User: The target is a DUF3791 domain-containing protein from Bacteroidales, or possibly one domain of it: MSVQRKPDMQHLPPDIDRILLGGRIGIIANAIAGKLDIDSVRALELFYESETCKHLHDKTTGLYLFGDLYIAEEFLQELQKRQ

The starting binder is an antibody Fv: VH: EVQLVQSGPELKKPGASVKVSCKASGYNFLVYRMNWVRQAPGQGLEWMGWIDTYSGTPTYADDFKGRFVFSLDTSVSTAYLQISSLKAEDTAVYYCERFDNPGNWGQGTLVTVSS VL: DIQVTQSPSSLSASVGDRVTITCITSTDIPKWLNWYQQKPGKVPKLLISGASTLQPGVPSRFSGSGSGTDFTLTISSLQPEDVATYYCLQIYDYVLTFGQGTKVEIK

Computed backbone of the complex, before any changes:
Amino acid sequence: MSVQRKPDMQHLPPDIDRILLGGRIGIIANAIAGKLDIDSVRALELFYESETCKHLHDKTTGLYLFGDLYIAEEFLQELQKRQ
Amino acid sequence: EVQLVQSGPELKKPGASVKVSCKASGYNFLVYRMNWVRQAPGQGLEWMGWIDTYSGTPTYADDFKGRFVFSLDTSVSTAYLQISSLKAEDTAVYYCERFDNPGNWGQGTLVTVSS
Amino acid sequence: DIQVTQSPSSLSASVGDRVTITCITSTDIPKWLNWYQQKPGKVPKLLISGASTLQPGVPSRFSGSGSGTDFTLTISSLQPEDVATYYCLQIYDYVLTFGQGTKVEIK
């Protein structure tokens, strides 16, 4: 990974932080899919609707600083509580 | 008990490379990110970056983008820091630290770069 | 990157004195700041997480306060074993930043 220039904010595409988090969500959804033995697209849909995903996007929760598998396990715990 | 055991001290010449290891035990290695922290002699702590041990995705602080590479061997629960094209200013103690429970530090690895 | 300014860079105090160390951040980081202690020749140790949460086994004379941009570590009654360098770390951004450190000595 090369050293990134500080971008000119007036010329940037949509929110770079949201794009980077989107890549992580794909990895998290794949981990969930493996744990639940379901299709990755279905896991992604379930995750997007979760409180865990909401907290992941809320920077004040600090959840986004945790590892991808940690976040997947948080979702699985949330899912268990809904049963 | 959580333990992070690092490889021993290294004495290198400028232009060489070094690979520091950090072997984890006592927890699920894949769940927690691994930080790397540098401390030059007599200086403060510098956060170098972290690696997600599940995805293998690194994040580097600006000053450590380039010659510093984080990697993993998950089969032996080990994180690595590789430094290429060593310079005298790379002389420091390098720590690994488990982020999600920050009280767990490796013992540090002294890398000395000297002509 | 979030800048972290820690002060003082060093201090010397008597046993029993109240010691205060501050960290100021360049942007609001709610409560997402940790405090570490590094005794001479030892690895760093987490004292306080999330600005004010005292870690297990840490003596109660240590406390943390603050939010937003201004954070304080307090040692209510300095002891000989508290000789160390103290660091804050902002943990709010993807890129973490240590303060420069505060060296505490007994005079």

Where does it sit?

Expert: On a mostly helical surface. VH covers the target's I27, A31 and L65 through Y70, including the loop residues F66 and G67, while VL meets the stretch from K59 to Y64. Each chain is numbered sequentially. Every structure and binding outcome here is a computer prediction, not a measurement.

User: The starting Fv is the incumbent, and each replacement is made on the best design so far. What does VH V31Q do?

Expert: It is predicted to bind more weakly. In CDR-H1, V31 rests against the target's L69 and Y70, whereas the glutamine variant cannot be placed reliably. A polar amide probably suits that hydrophobic patch poorly.

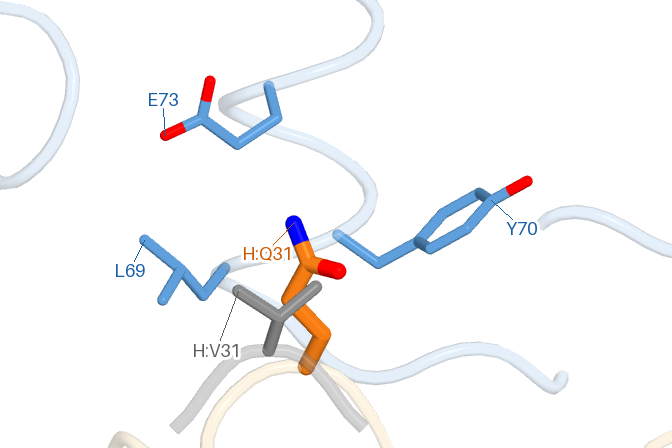
VH V31Q by target L69, Y70 and E73, with the old side chain gray, the new one orange and the target's residues blue. Dashes in these pictures mark polar contacts in a single prediction; only those that persist from model to model count as bonds in the text.

User: What about VH R33N, in the same loop?

Expert: That ranks higher and becomes the incumbent. Arginine hydrogen-bonds to the backbone of target L65 and lies against L65, F66 and G67. Asparagine keeps the bond without the packing, suggesting that a compact polar group is enough and a long, charged one is harder to accommodate.

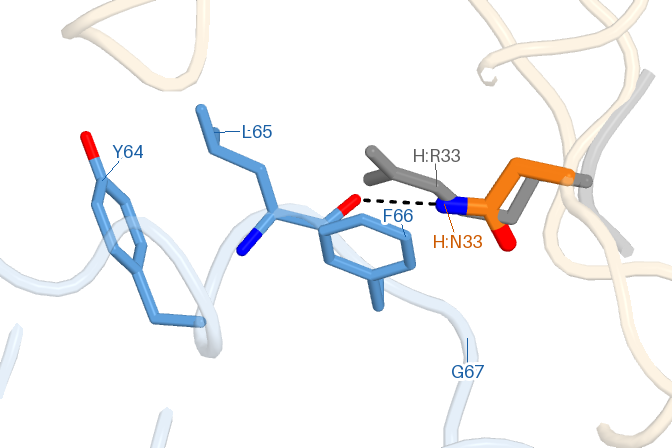
VH R33N with target Y64, L65, F66 and G67.

User: How does VH L30W fare?

Expert: The predicted effect is strongly negative. This CDR-H1 leucine only grazes target L69, and with tryptophan no dependable binding geometry emerges. The large ring may crowd the interface edge or disturb the loop.

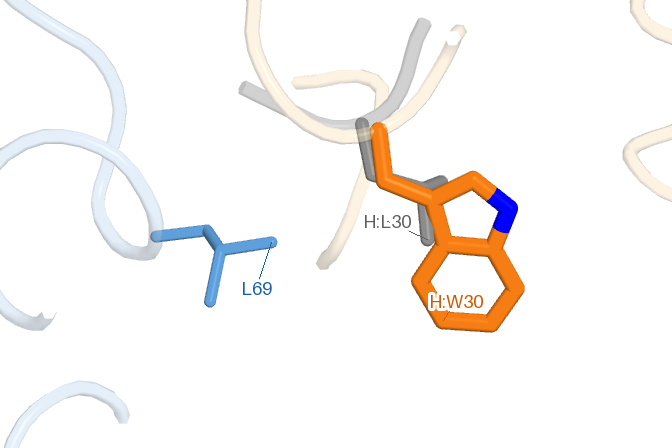
VH L30W, laid onto the earlier design's pose, near target L69.

User: And VH S55F, in CDR-H2?

Expert: It is expected to be a much weaker binder. Serine sits against target I27, while the phenylalanine variant has no trustworthy placement. An aromatic ring could suit isoleucine chemically, so the likelier problem is space.

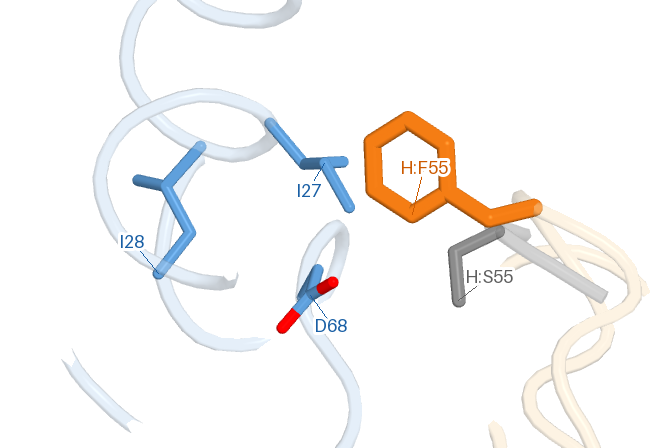
VH S55F, laid onto the earlier design's pose, with target I27, I28 and D68.

User: What happens with VH N28H?

Expert: It ranks lower. The CDR-H1 asparagine brushes target E73, but histidine makes no consistent contact. Elsewhere, VL Y94 loses its packing against target L20, so a small change in seating may be involved.

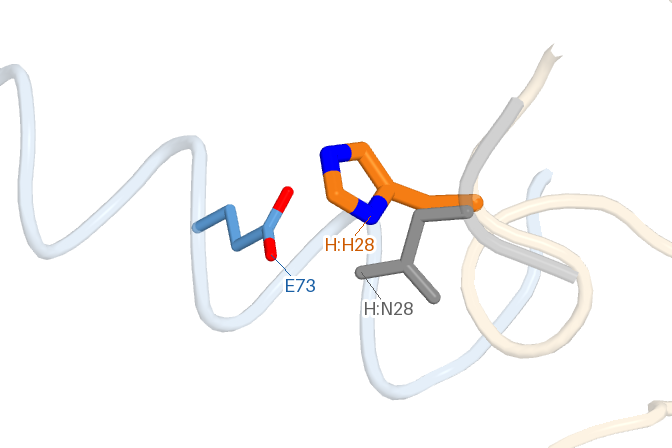
VH N28H near target E73.

User: What does this round's VL D93M do?

Expert: By the model, it is less likely to bind. In CDR-L3, D93 forms a salt bridge with target K59 and a backbone hydrogen bond with Y64, though it also lies near the like-charged D17. Methionine holds no lasting contact, and the binder shifts. The lysine pairing seems to be worth more than relief from that repulsion.

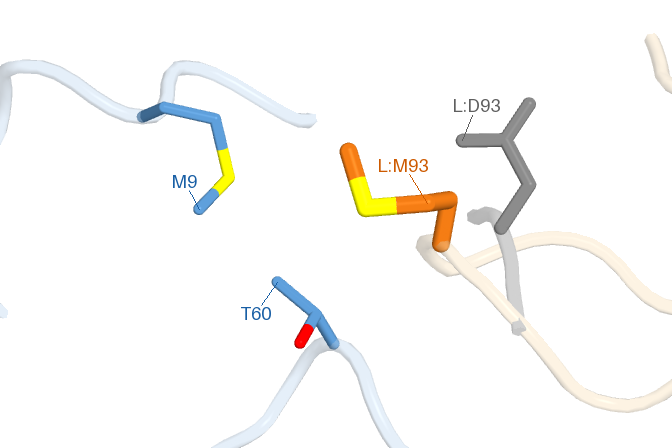
VL D93M, with the old binder laid onto the new pose, and target M9 and T60.

User: How about VH S55W?

Expert: It ranks far lower. Serine's fit against target I27 gives way to an uncertain complex. Both aromatics behave alike here, which points to a spot too tight for them.

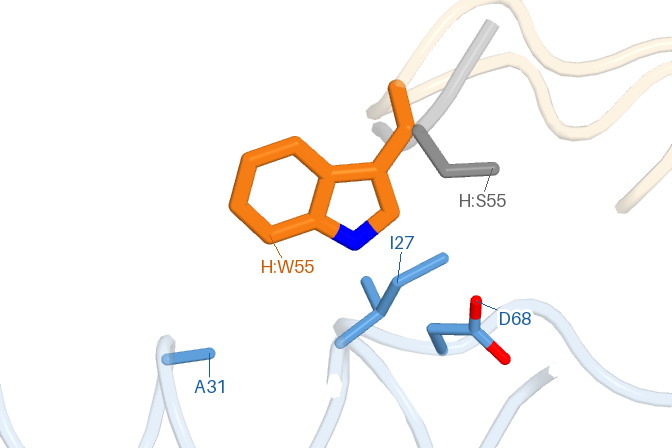
VH S55W with target I27, A31 and D68.

User: And VH V31E?

Expert: Binding is predicted to be much weaker. Valine's contact with target L69 and Y70 is gone, and no convincing arrangement takes its place. A charge is probably costly against this patch, especially with the target's acidic E73 nearby.

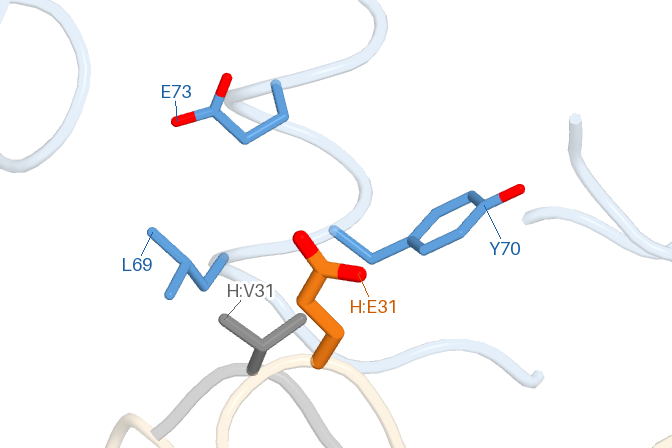
VH V31E by target L69, Y70 and E73.

User: What comes of VL I91T, in CDR-L3?

Expert: The predicted effect is positive, so it joins VH R33N in the incumbent. Both side chains make only glancing contact with target L65. Nearby, VL P30 now packs against target T60, and VL Y94 gains a backbone hydrogen bond to Y64 as VL D93 loses its own. The smaller, more polar residue may let the VL loops settle differently.

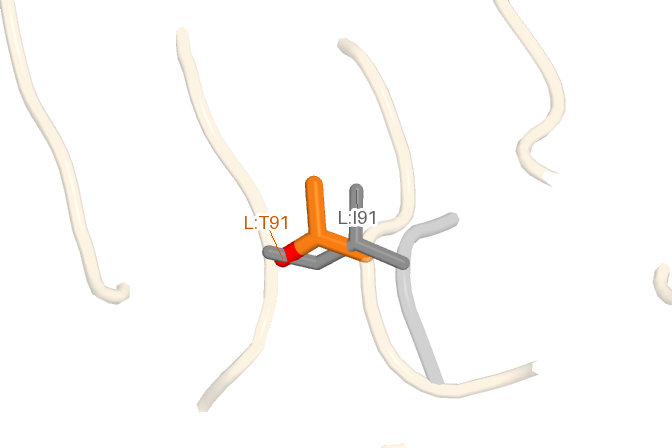
VL I91T, with no target residue close enough to be drawn.

User: What does VH Y54A do?

Expert: It is far less likely to bind, by the model. This CDR-H2 tyrosine spans target I27, A31 and L69, and the alanine variant finds no reliable position. A methyl group presumably cannot cover that broad hydrophobic surface.

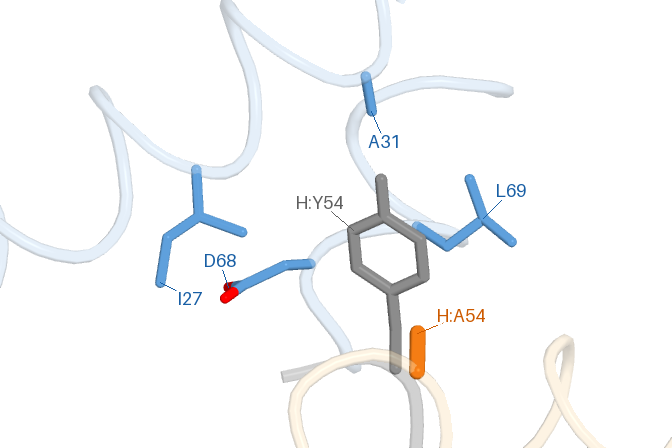
VH Y54A, laid onto the earlier design's pose, with target I27, A31, D68 and L69.

User: And VH Y32G, in CDR-H1?

Expert: A much weaker binder is expected. Tyrosine packs against target Y70, whereas glycine just skims G67 and the binder moves. Losing the aromatic contact probably matters, and glycine may also loosen the loop.

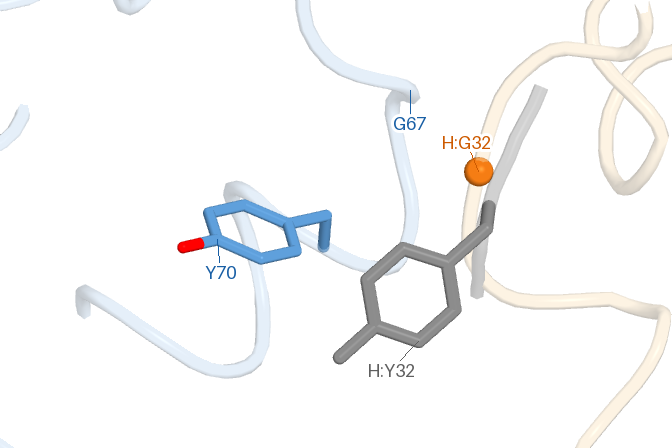
VH Y32G with target G67 and Y70.

User: How does VH V31S compare?

Expert: It ranks far below the incumbent. Valine nestles against target L69 and Y70, but with serine the complex is poorly defined. Since small, larger and charged polar residues all lose ground, valine's hydrophobic character looks like the requirement.

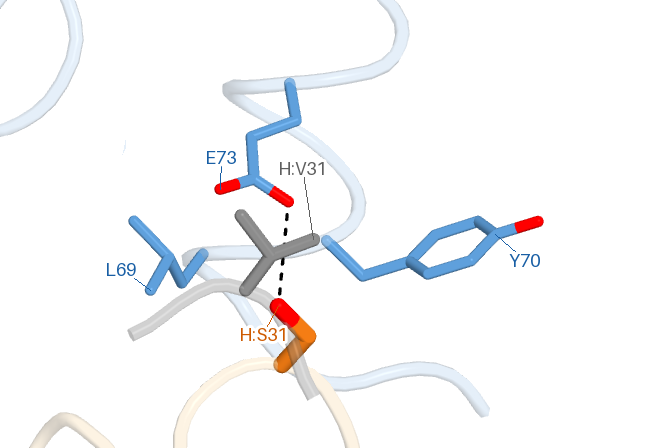
VH V31S by target L69, Y70 and E73.

User: What about VL W32S, in CDR-L1?

Expert: It is predicted to bind more tightly, and the incumbent takes it on alongside the two earlier replacements. Tryptophan hydrogen-bonds to the backbone of target T60 and covers T60, T61 and G62, while serine hardly reaches T60. These contacts do not explain the gain, though the bulky ring may hinder seating elsewhere.

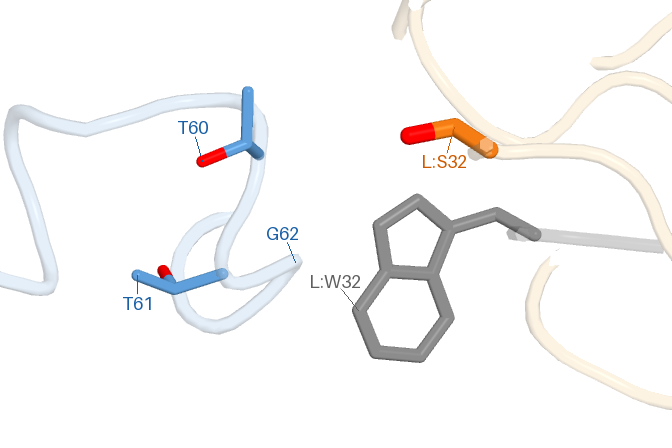
VL W32S with target T60, T61 and G62.

User: What does VH F99G do, in CDR-H3?

Expert: The predicted effect is negative. Phenylalanine presses against target L65 and F66, and glycine retains only a faint contact with F66. That likely leaves a hydrophobic gap.

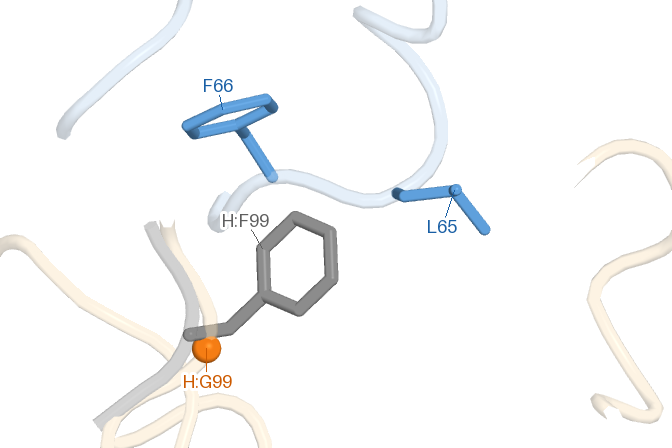
VH F99G with target L65 and F66.

User: And VH L30A?

Expert: It ranks about the same, so the incumbent keeps leucine. Either residue only grazes target L69. Taken with the tryptophan round, this suggests a position that contributes little but has limited room.

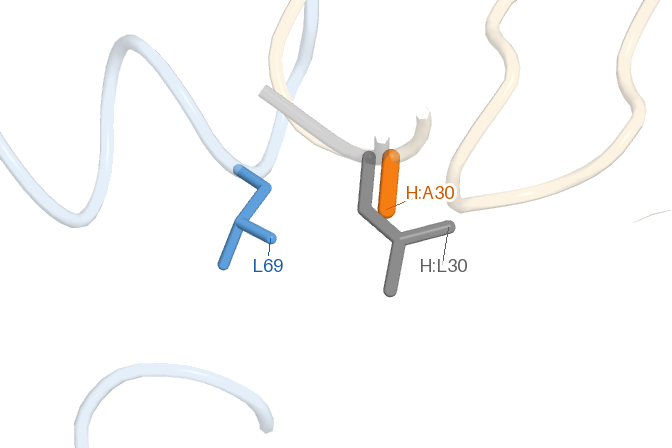
VH L30A near target L69.

User: How does VH N33W fare?

Expert: It is predicted to bind far more weakly. Asparagine's hydrogen bond to the target L65 backbone is traded for packing on R24, L65 and G67, and VL Y94 gains a hydrogen bond to R24. But VH D52 loses its bond to the D68 backbone, VH Y54 leaves A31, and VL Y94 loses its backbone bond to Y64. The ring seems to wedge its neighbours out of place.

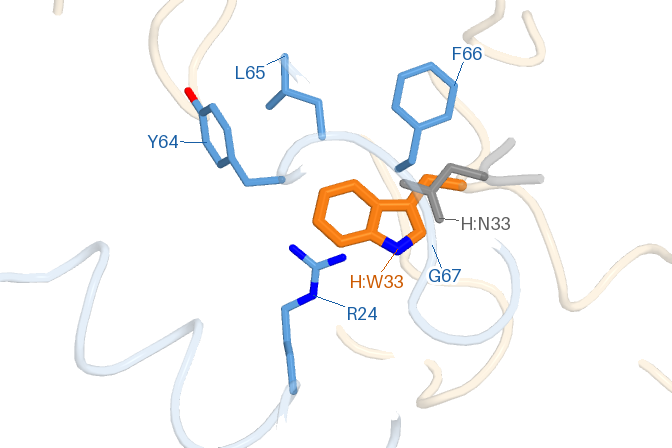
VH N33W with target R24, Y64, L65, F66 and G67.

User: Which design is best overall?

Expert: The one carrying VH R33N and VL W32S/I91T. It ranks far higher than the start, and its interface is predicted with confidence.

Its sequence is: VH: EVQLVQSGPELKKPGASVKVSCKASGYNFLVYNMNWVRQAPGQGLEWMGWIDTYSGTPTYADDFKGRFVFSLDTSVSTAYLQISSLKAEDTAVYYCERFDNPGNWGQGTLVTVSS VL: DIQVTQSPSSLSASVGDRVTITCITSTDIPKSLNWYQQKPGKVPKLLISGASTLQPGVPSRFSGSGSGTDFTLTISSLQPEDVATYYCLQTYDYVLTFGQGTKVEIK

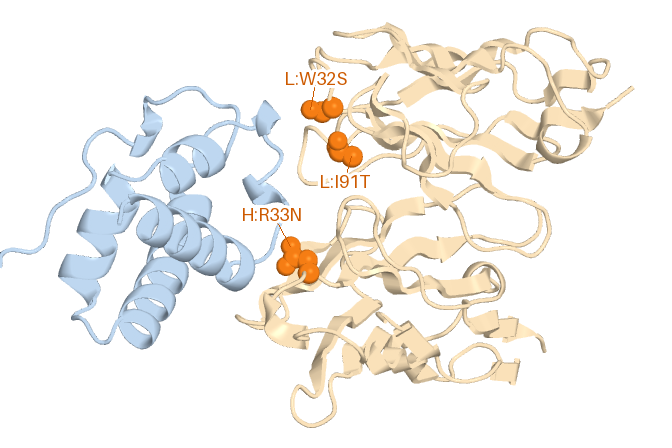
The whole final complex, with the target pale blue, the binder pale orange and side chains that differ from the start as orange spheres.

User: So what does this target want from a binder?

Expert: The predictions favor hydrophobic side chains fitted to its hydrophobic patches: VH V31 on target L69 and Y70, and aromatics at VH Y32, Y54 and F99, facing Y70, the I27, A31 and L69 surface, and L65 and F66 respectively. VH W50 and VL L96 also pack on L65, though neither is varied.

Among polar contacts, they favor a compact hydrogen-bonding residue at VH 33 for the target's L65 backbone, and an acidic VL D93 opposite K59. VH D52 bonds to the D68 backbone and VL Y92 and Y94 make backbone bonds to Y64, but their importance is untested. Smaller polar residues are preferred at VL 32 and 91, and VH 28 does better with asparagine than histidine.

What the predictions disfavor is polarity at VH 31, stripping the rings from VH 32, 54 or 99, and large aromatics at VH 30, 33 or 55. Every predicted gain comes from a smaller side chain, so fit appears to matter more here than added contact.